An asparagine sits in the loop just beyond the target's first strand, offering a polar side chain beside an exposed strand edge. The target is the endoribonuclease YbeY from the Parcubacteria group, and its partner here is a 74-residue minibinder.

Target sequence: MAIVLNNSKMKVDIRGAGGVLSKALTRLKKRRIFKKKNYPITVVFVSGEESRKLNKAHRQKNKPTNVLSFDYEASGELILCPEVIRKEAKKAGNSVKKQTAWMIVHGLVHLSGLHHDQSGKKAEKAEKLEESVLASLGFK

Starting binder: SAQELLAEFRKLYEEEKAKGRPSDPEKRRQAVLRLARVFFKVQAFPEVSDEDKKEAARKFVEFAKSQGFEVELV

Predicted structure:
């Protein structure tokens, strides 16, 4: 059972985010990229301050970040910061809706075990997969 | 154990519910996050039955909405 919670200070289309989560997961399972079964995934949109606290506690970076992924083995959690996502969408020339969808897809790929390393072929493969999934959901 | 985790969730749910709806939105935000942490553990625990997971989800959704936060079951 998946849950989407808006615990941020911004308006967020949680129904749309839930749709992206469901459709993206279906796509990744069909491609045999996401293989975990009975793996509930929760998406929580948080304030910049909560994102900063979590990022500092788990990544030792004292700043908010766009998405954090937590794999608890039998479940996963995606923590999104809409304040950061909005800023990055503007810089990238993307809609907030597209950028949010991308962060959900990125988080799912991370939970699948296909990690971006700092360089190399695995990072390029993960990014191409994310672009392909986004395109299949109607995002350009 | 599953029974201990469910008891922890139910206790926290009742404690947070008994506090009502604080006027400070940050207190409401933190209350929802505290309950969410235990709720996520319940959802992740294989030995918790599907029925108990669904009931915990209903209680969590009810509480989050009561504090003014939007939640969607997918």
């Amino acid at each position: 059972m998946a849950i989407v919670l808006n615990n941020s200070k911004m308006k967020v289309d949680i129904r749309g985010a839930g749709g992206v989560l469901s459709k993206a997961l279906t796509r990744l399972k069909k491609r045999r990229i996401f293989k975990k079964k009975n793996y509930p995934i929760t998406v929580v949109f948080v304030s910049g301050e909560e994102s900063r606290k979590l990022n500092k506690a788990h990544r030792q970076k004292n700043k908010p970040t766009n998405v954090l992924s937590f794999d608890y083995e039998a479940s996963g959690e995606l923590i999104l910061c809409p304040e950061v996502i909005r800023k990055e969408a503007k810089k990238a020339g993307n809609s907030v809706k597209k950028q949010t969808a991308w962060m959900i897809v990125h988080g799912l790929v991370h939970l699948s075990g296909l990690h971006h390393d700092q360089s190399g072929k695995k990072a390029e493969k993960a990014e191409k997969l994310e672009e392909s999934v986004l395109a299949s959901l109607g995002f350009k | 154990s599953a029974q201990e985790l469910l008891a922890e969730f139910r206790k926290l749910y009742e404690e947070e519910k008994a506090k009502g709806r604080p006027s400070d939105p940050e207190k409401r935000r933190q209350a929802v996050l505290r309950l969410a942490r235990v709720f996520f553990k319940v959802q992740a625990f294989p030995e918790v039955s599907d029925e108990d997971k669904k009931e915990a989800a209903r209680k969590f959704v009810e509480f989050a909405k009561s504090q003014g936060f939007e939640v969607e079951l997918v």

Every structure and every judgment about binding comes from computation, not measurement.

That asparagine is the target's Asn7. Binder residues 70, 72 and 74 form backbone hydrogen bonds with target Asn6, Val4 and Ala2, while the binder's second helix lies across the target's sheet. Each candidate is built on, and compared with, the best design so far, called the template.

We begin with Glu15Lys, at a first-helix position with no steady target contact. Swap it in and the binder is predicted to bind much like the template. The lysine finds no partner either, which probably explains the tolerance.

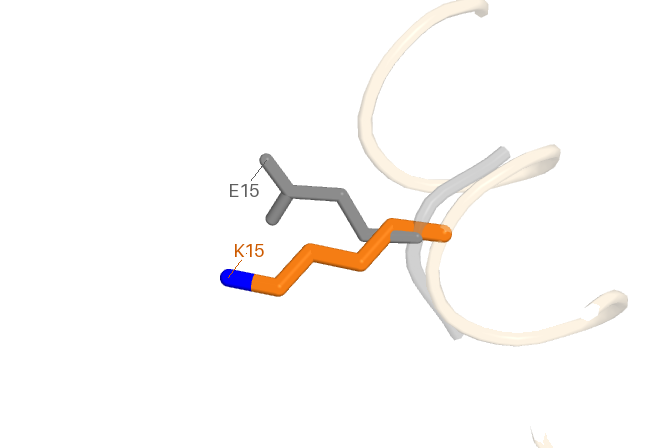
Glu15Lys, with no target residue near enough to draw; close-ups show old side chains in gray, new ones in orange and target residues in blue. Throughout, dashed lines are the polar contacts of just the one model drawn; some don't hold up in repeat predictions, and the text doesn't count them.

Phe69Tyr adds a hydroxyl to a binder loop residue that rests against target Asn7. The substitution is predicted to reduce affinity. Tyrosine only grazes target Leu5 and Asn6, suggesting that the enlarged ring fits less well.

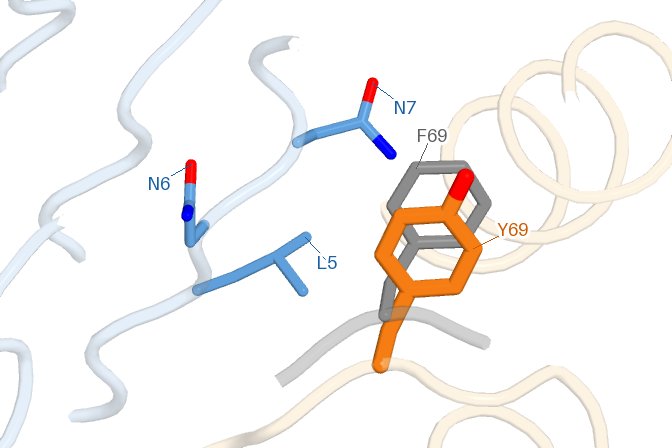
Phe69Tyr beside target Leu5, Asn6 and Asn7.

Phe69Leu removes that same ring from target Asn7. For this variant, the modelled interface binds about as before. Leucine leans on target Leu5 instead, so one contact may compensate for another.

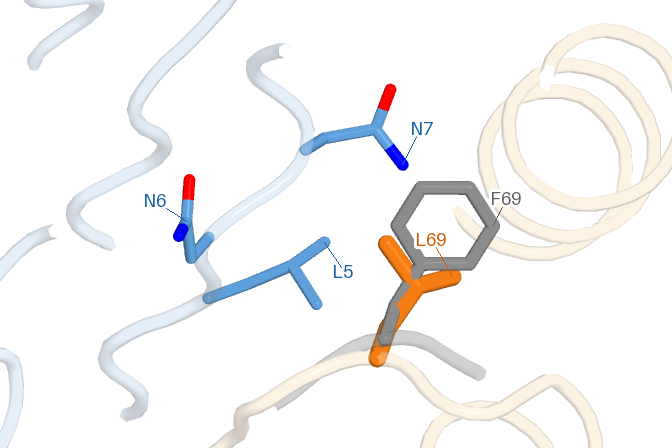
Phe69Leu beside target Leu5, Asn6 and Asn7.

Glu72Gln alters a binder strand residue that touches target Ile14 and forms a salt bridge with Arg15. The computed verdict is neutral. Glutamine keeps the strand pairing and hydrogen-bonds to the Arg15 backbone, so the charge appears dispensable.

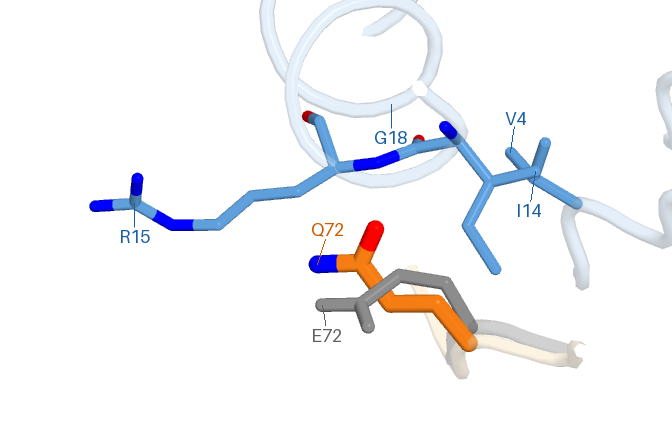
Glu72Gln with target Val4, Ile14, Arg15 and Gly18.

Glu70Asn shortens and neutralizes the binder residue that pairs with target Asn6 and touches Ile14. It impairs predicted binding. Both interactions survive, so the contacts do not explain the loss.

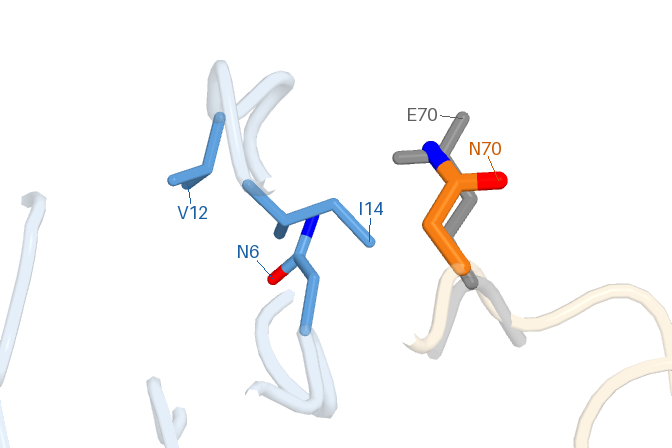
Glu70Asn with target Asn6, Val12 and Ile14.

Ala44Arg lengthens a second-helix residue that just brushes target Ala74 and Ser75. Given this substitution, we expect diminished binding. Arginine reaches target Tyr72 and forms a salt bridge with Glu77, but binder Arg29 and Val32 lose contacts around the target's first strand. The gain at one end of the helix may unseat the other.

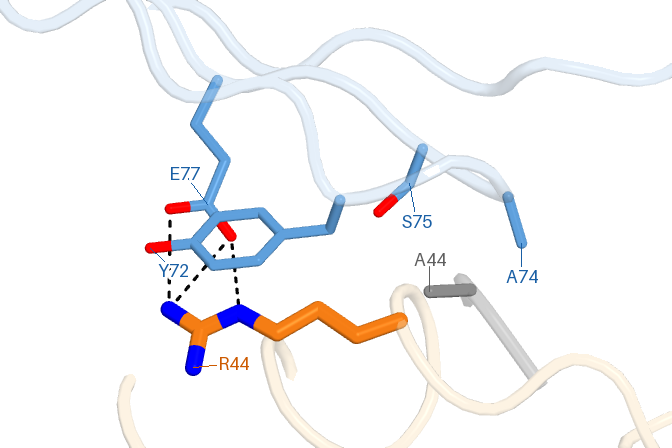
Ala44Arg with target Tyr72, Ala74, Ser75 and Glu77.

Phe69Glu puts an acid where the ring meets target Asn7. With it, the design becomes a stronger predicted binder and the new template. Glutamate both touches Asn7 and hydrogen-bonds to it. Pairing with that amide plausibly outweighs the loss of binder Arg29's bond to the Asn7 backbone.

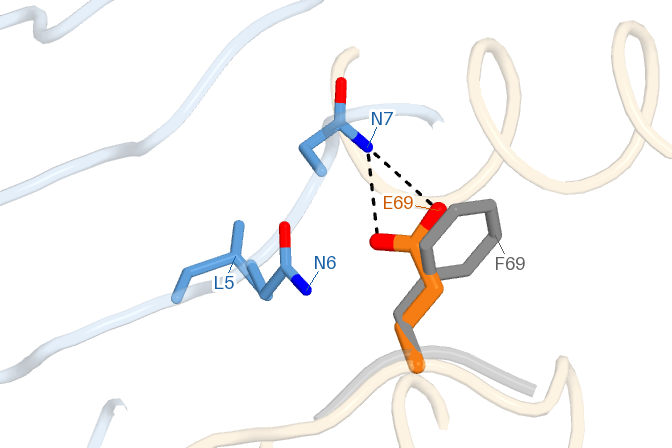
Phe69Glu beside target Leu5, Asn6 and Asn7.

Glu26Gln, Arg29Ala and Ala36Leu arrive together on the second helix. Originally, Glu26 grazes target Lys9, Arg29 lies against Asn7 and Lys9, and Ala36 skims Leu5. The set is modelled as affinity-reducing. Gln26 has no steady contact, Ala29 retains only a backbone bond to Asn7, and Leu36 meets target Thr42, while binder Phe40 leaves target Val44. No single substitution can be blamed.

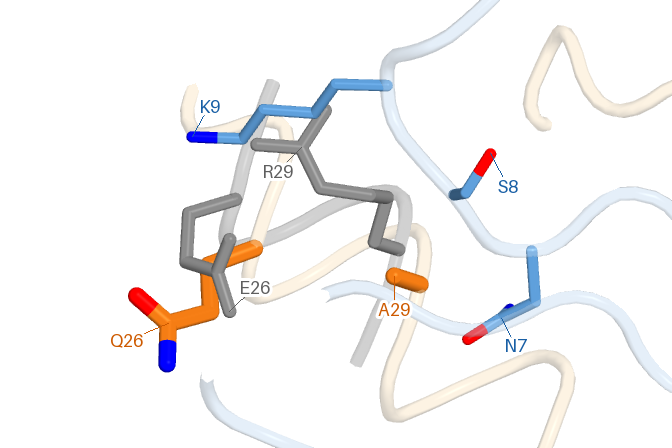
Arg29Ala and Glu26Gln near target Asn7, Ser8 and Lys9.

Phe40Leu replaces the second-helix ring covering target Thr42, Val44 and Glu77. This variant's interface is predicted to bind far worse. Leucine sits by target Ile3, Pro40 and Thr42, and binder Leu33 loses target Asn7. A broad ring seems to seat the helix in a way that leucine cannot.

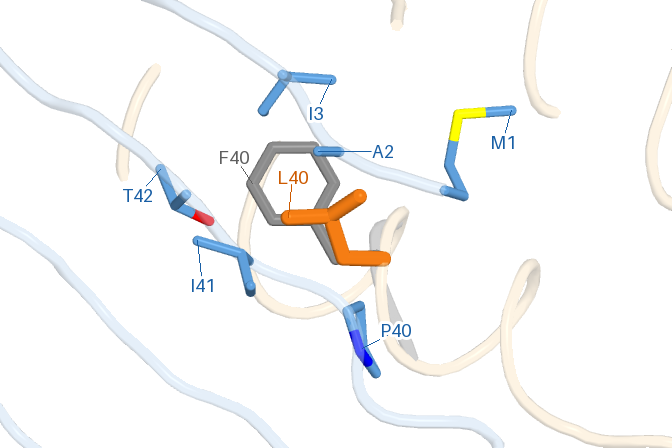
Phe40Leu with target Ile3, Pro40 and Thr42, the old binder overlaid on the new pose.

Leu33Val trims a residue of the same helix that touches target Asn7 and Glu50. The computed verdict is strongly destabilizing for binding. Valine scarcely reaches target Glu77, and binder Arg29 loses interactions with target Asn7 and Lys9. Valine is shorter and less suited to helices, and either could matter.

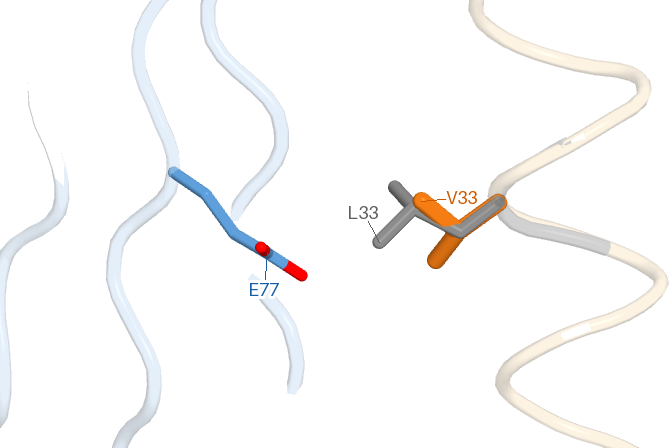
Leu33Val near target Glu77, the old binder overlaid on the new pose.

Glu72Leu changes the strand residue that pairs with target Val4 and lies against Ile14 and Arg15. It improves predicted binding and joins the template. Leucine keeps the pairing and the Ile14 contact, while binder Phe60 gains target Leu5 and binder Ala44 gains target Tyr72 and Ser75. Since glutamine made little difference, a nonpolar surface beside Ile14 is a likelier cause than charge removal alone.

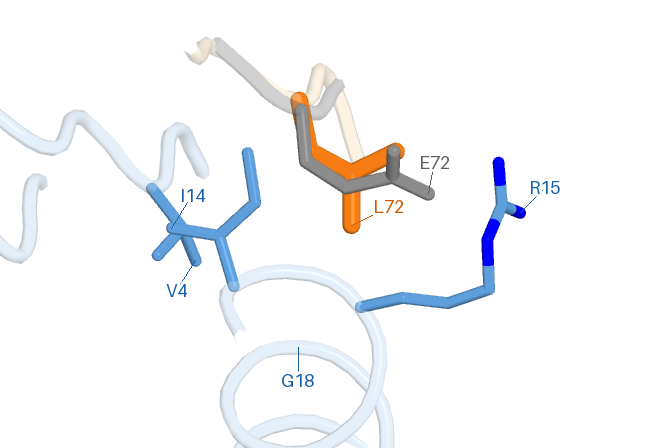
Glu72Leu with target Val4, Ile14, Arg15 and Gly18.

Next come Glu15Lys, Glu26Asp and Glu69Phe. In the template, Glu15 is clear of the target, Glu26 brushes target Lys9, and Glu69 hydrogen-bonds to Asn7. Given all three, we expect greatly diminished binding. Positions 15 and 26 behave as before, but phenylalanine only skims target Leu5 through Asn7. The lost hydrogen bond is a plausible contributor, though it is not isolated here.

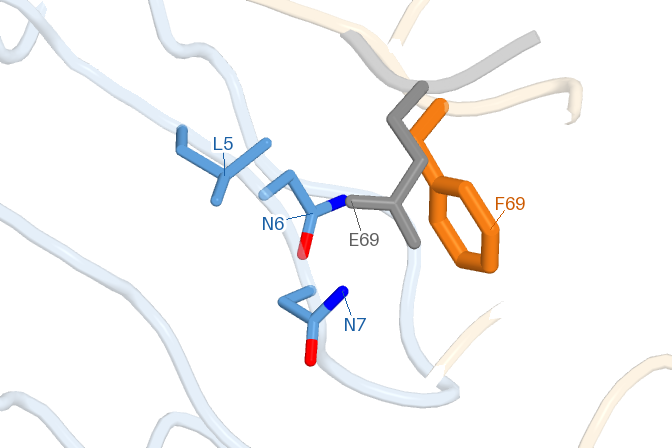
Glu69Phe beside target Leu5, Asn6 and Asn7.

Phe39Tyr, Glu69Pro and Glu70Tyr alter binder residues that contact target Ile3, Asn7 and Asn6, respectively. Swap them in and the binder is predicted to be far weaker. It cannot be placed reliably on the target, so new contacts are unknown. Proline might distort the approach to the strand, but that is conjecture.

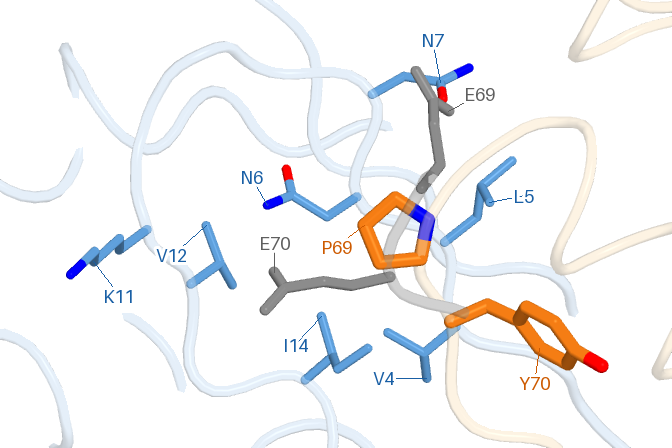
Glu70Tyr and Glu69Pro with target Leu5, Asn6, Asn7 and Ile14.

Val71Pro changes a binder strand residue resting on target Leu5. The prediction marks it as sharply affinity-reducing. Proline still touches Leu5, but binder Leu33 and Ala44 lose target contacts. With no backbone amide hydrogen and restricted geometry, proline probably strains the strand.

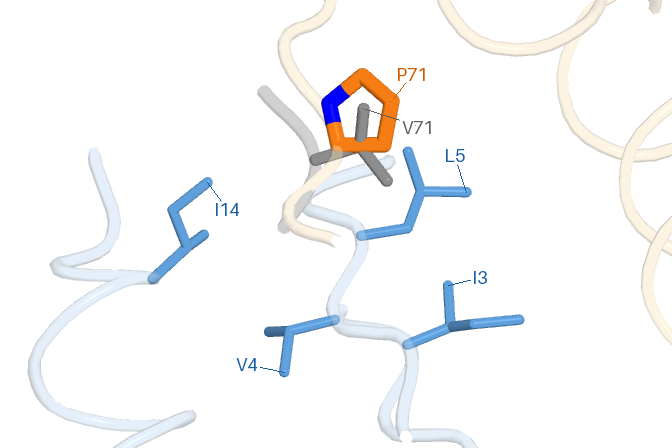
Val71Pro with target Ile3, Val4, Leu5 and Ile14.

Another candidate combines Arg21Lys in a loop and Lys59Leu in the third helix, both at positions without steady target contact, with Glu69Met at the residue bonded to target Asn7. The modelled interface binds better, and all three enter the template. Methionine lies along target Leu5, Asn6 and Asn7, while Lys21 and Leu59 stay clear. The pose also shifts: binder Pro25 forms a backbone bond to target Asn7, and binder Arg29 moves to a salt bridge with target Glu77. Methionine's flexibility may help, but the credit belongs to the set.

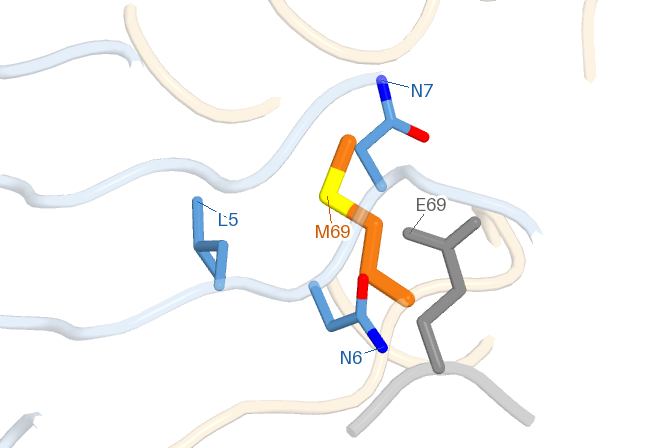
Glu69Met beside target Leu5, Asn6 and Asn7.

Phe39Val, Phe40Leu and Phe60Tyr change three binder rings that now touch target Ile3, with Phe40 also covering Met1 and Pro40. The computed verdict is heavily destabilizing for binding. Tyr60 keeps Ile3, Val39 hardly reaches it, and Leu40 moves toward target Thr42, Tyr72 and Ser75. The new bonds from binder Pro25 and Arg29 disappear. This agrees with Phe40Leu alone, although the other substitutions may contribute.

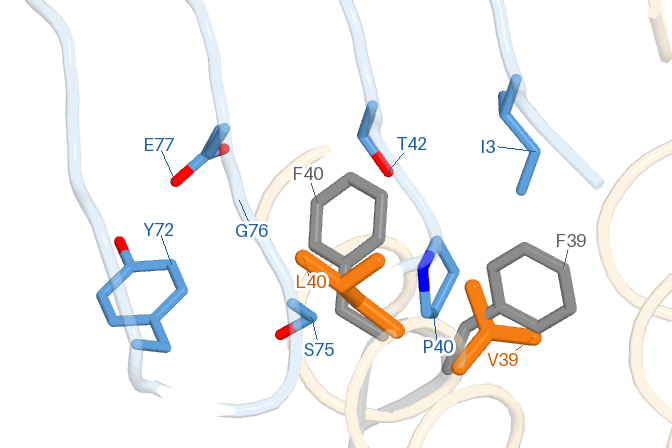
Phe40Leu and Phe39Val with target Ile3, Pro40, Thr42 and Tyr72, the old binder overlaid on the new pose.

Gln43Tyr enlarges a second-helix residue that touches target Met1. It hardly moves predicted binding. Tyrosine keeps that contact and binder Phe39 joins it, but extra coverage of the chain's tip seems to add little.

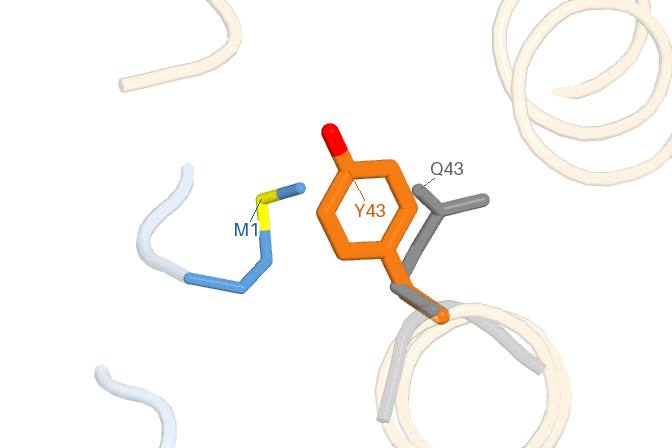
Gln43Tyr beside target Met1.

Met69Phe restores the original ring where methionine spans target Leu5 through Asn7. Given this substitution, we expect essentially unaltered binding. Phenylalanine contacts Leu5 and Asn7, although binder Pro25 loses its backbone bond. The shifted pose apparently accepts either residue, so methionine alone is unlikely to explain the earlier gain.

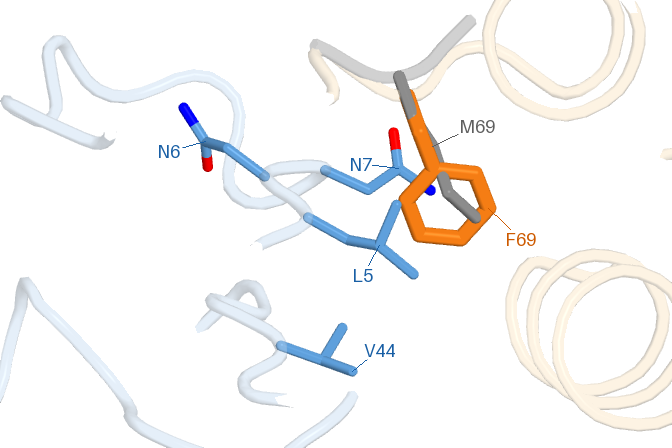
Met69Phe with target Leu5, Asn6, Asn7 and Val44.

Arg29His replaces the binder side chain that lies on target Val44 and Leu54 and pairs with Glu77. Swap it in and predicted binding stays about level. Histidine keeps Val44 and hydrogen-bonds to target Glu50 and Glu77, while binder Glu26 gains a salt bridge with target Lys53. These may offset the lost arginine salt bridge.

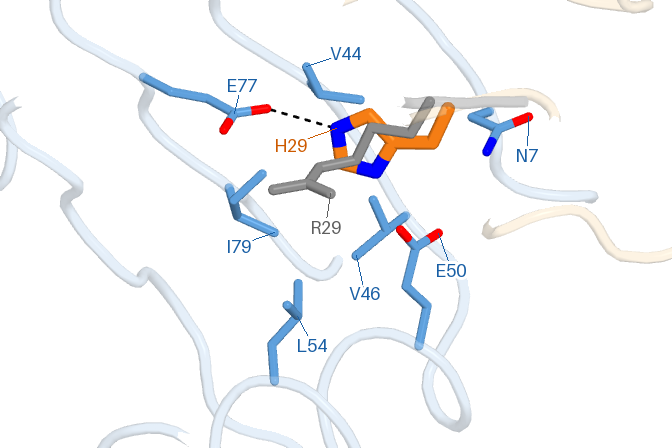
Arg29His with target Val44, Glu50, Leu54 and Glu77.

The best design overall carries Arg21Lys, Lys59Leu, Phe69Met and Glu72Leu. It is predicted to bind far better than the start, with a confidently modelled interface.

Final binder: SAQELLAEFRKLYEEEKAKGKPSDPEKRRQAVLRLARVFFKVQAFPEVSDEDKKEAARLFVEFAKSQGMEVLLV

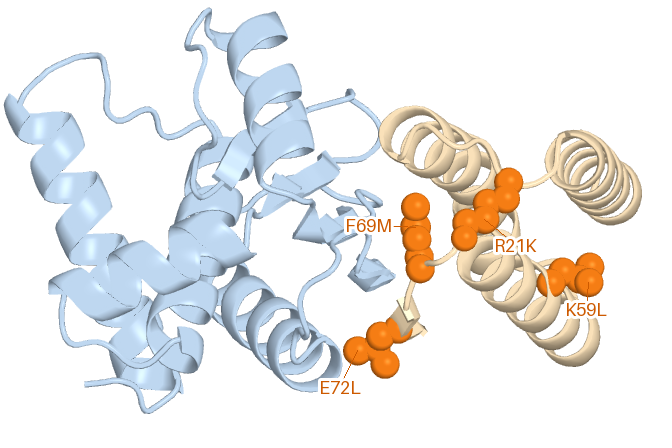
The final complex, with the target in pale blue, the binder in pale orange and side chains that differ from the start as orange spheres.

For this target, the predictions favor an unbroken binder strand from positions 70 to 74, paired with target Asn6, Val4 and Ala2. They prefer glutamate to asparagine at 70, valine to proline at 71, and leucine at 72 beside target Ile14. On the helix, they favor Leu33 and Phe40 at full size, with Phe40 joining binder Phe39 and Phe60 around target Ile3.

Near target Asn7, the preference at binder position 69 depends on the pose: glutamate is favored before the shift, and methionine or phenylalanine serves afterward. Position 29 then accepts arginine or histidine facing target Glu77. The predictions argue against proline in the strand, smaller side chains at 33 and 40, tyrosine at 69 in the starting pose, and arginine at 44, whose salt bridge comes at the expense of contacts elsewhere.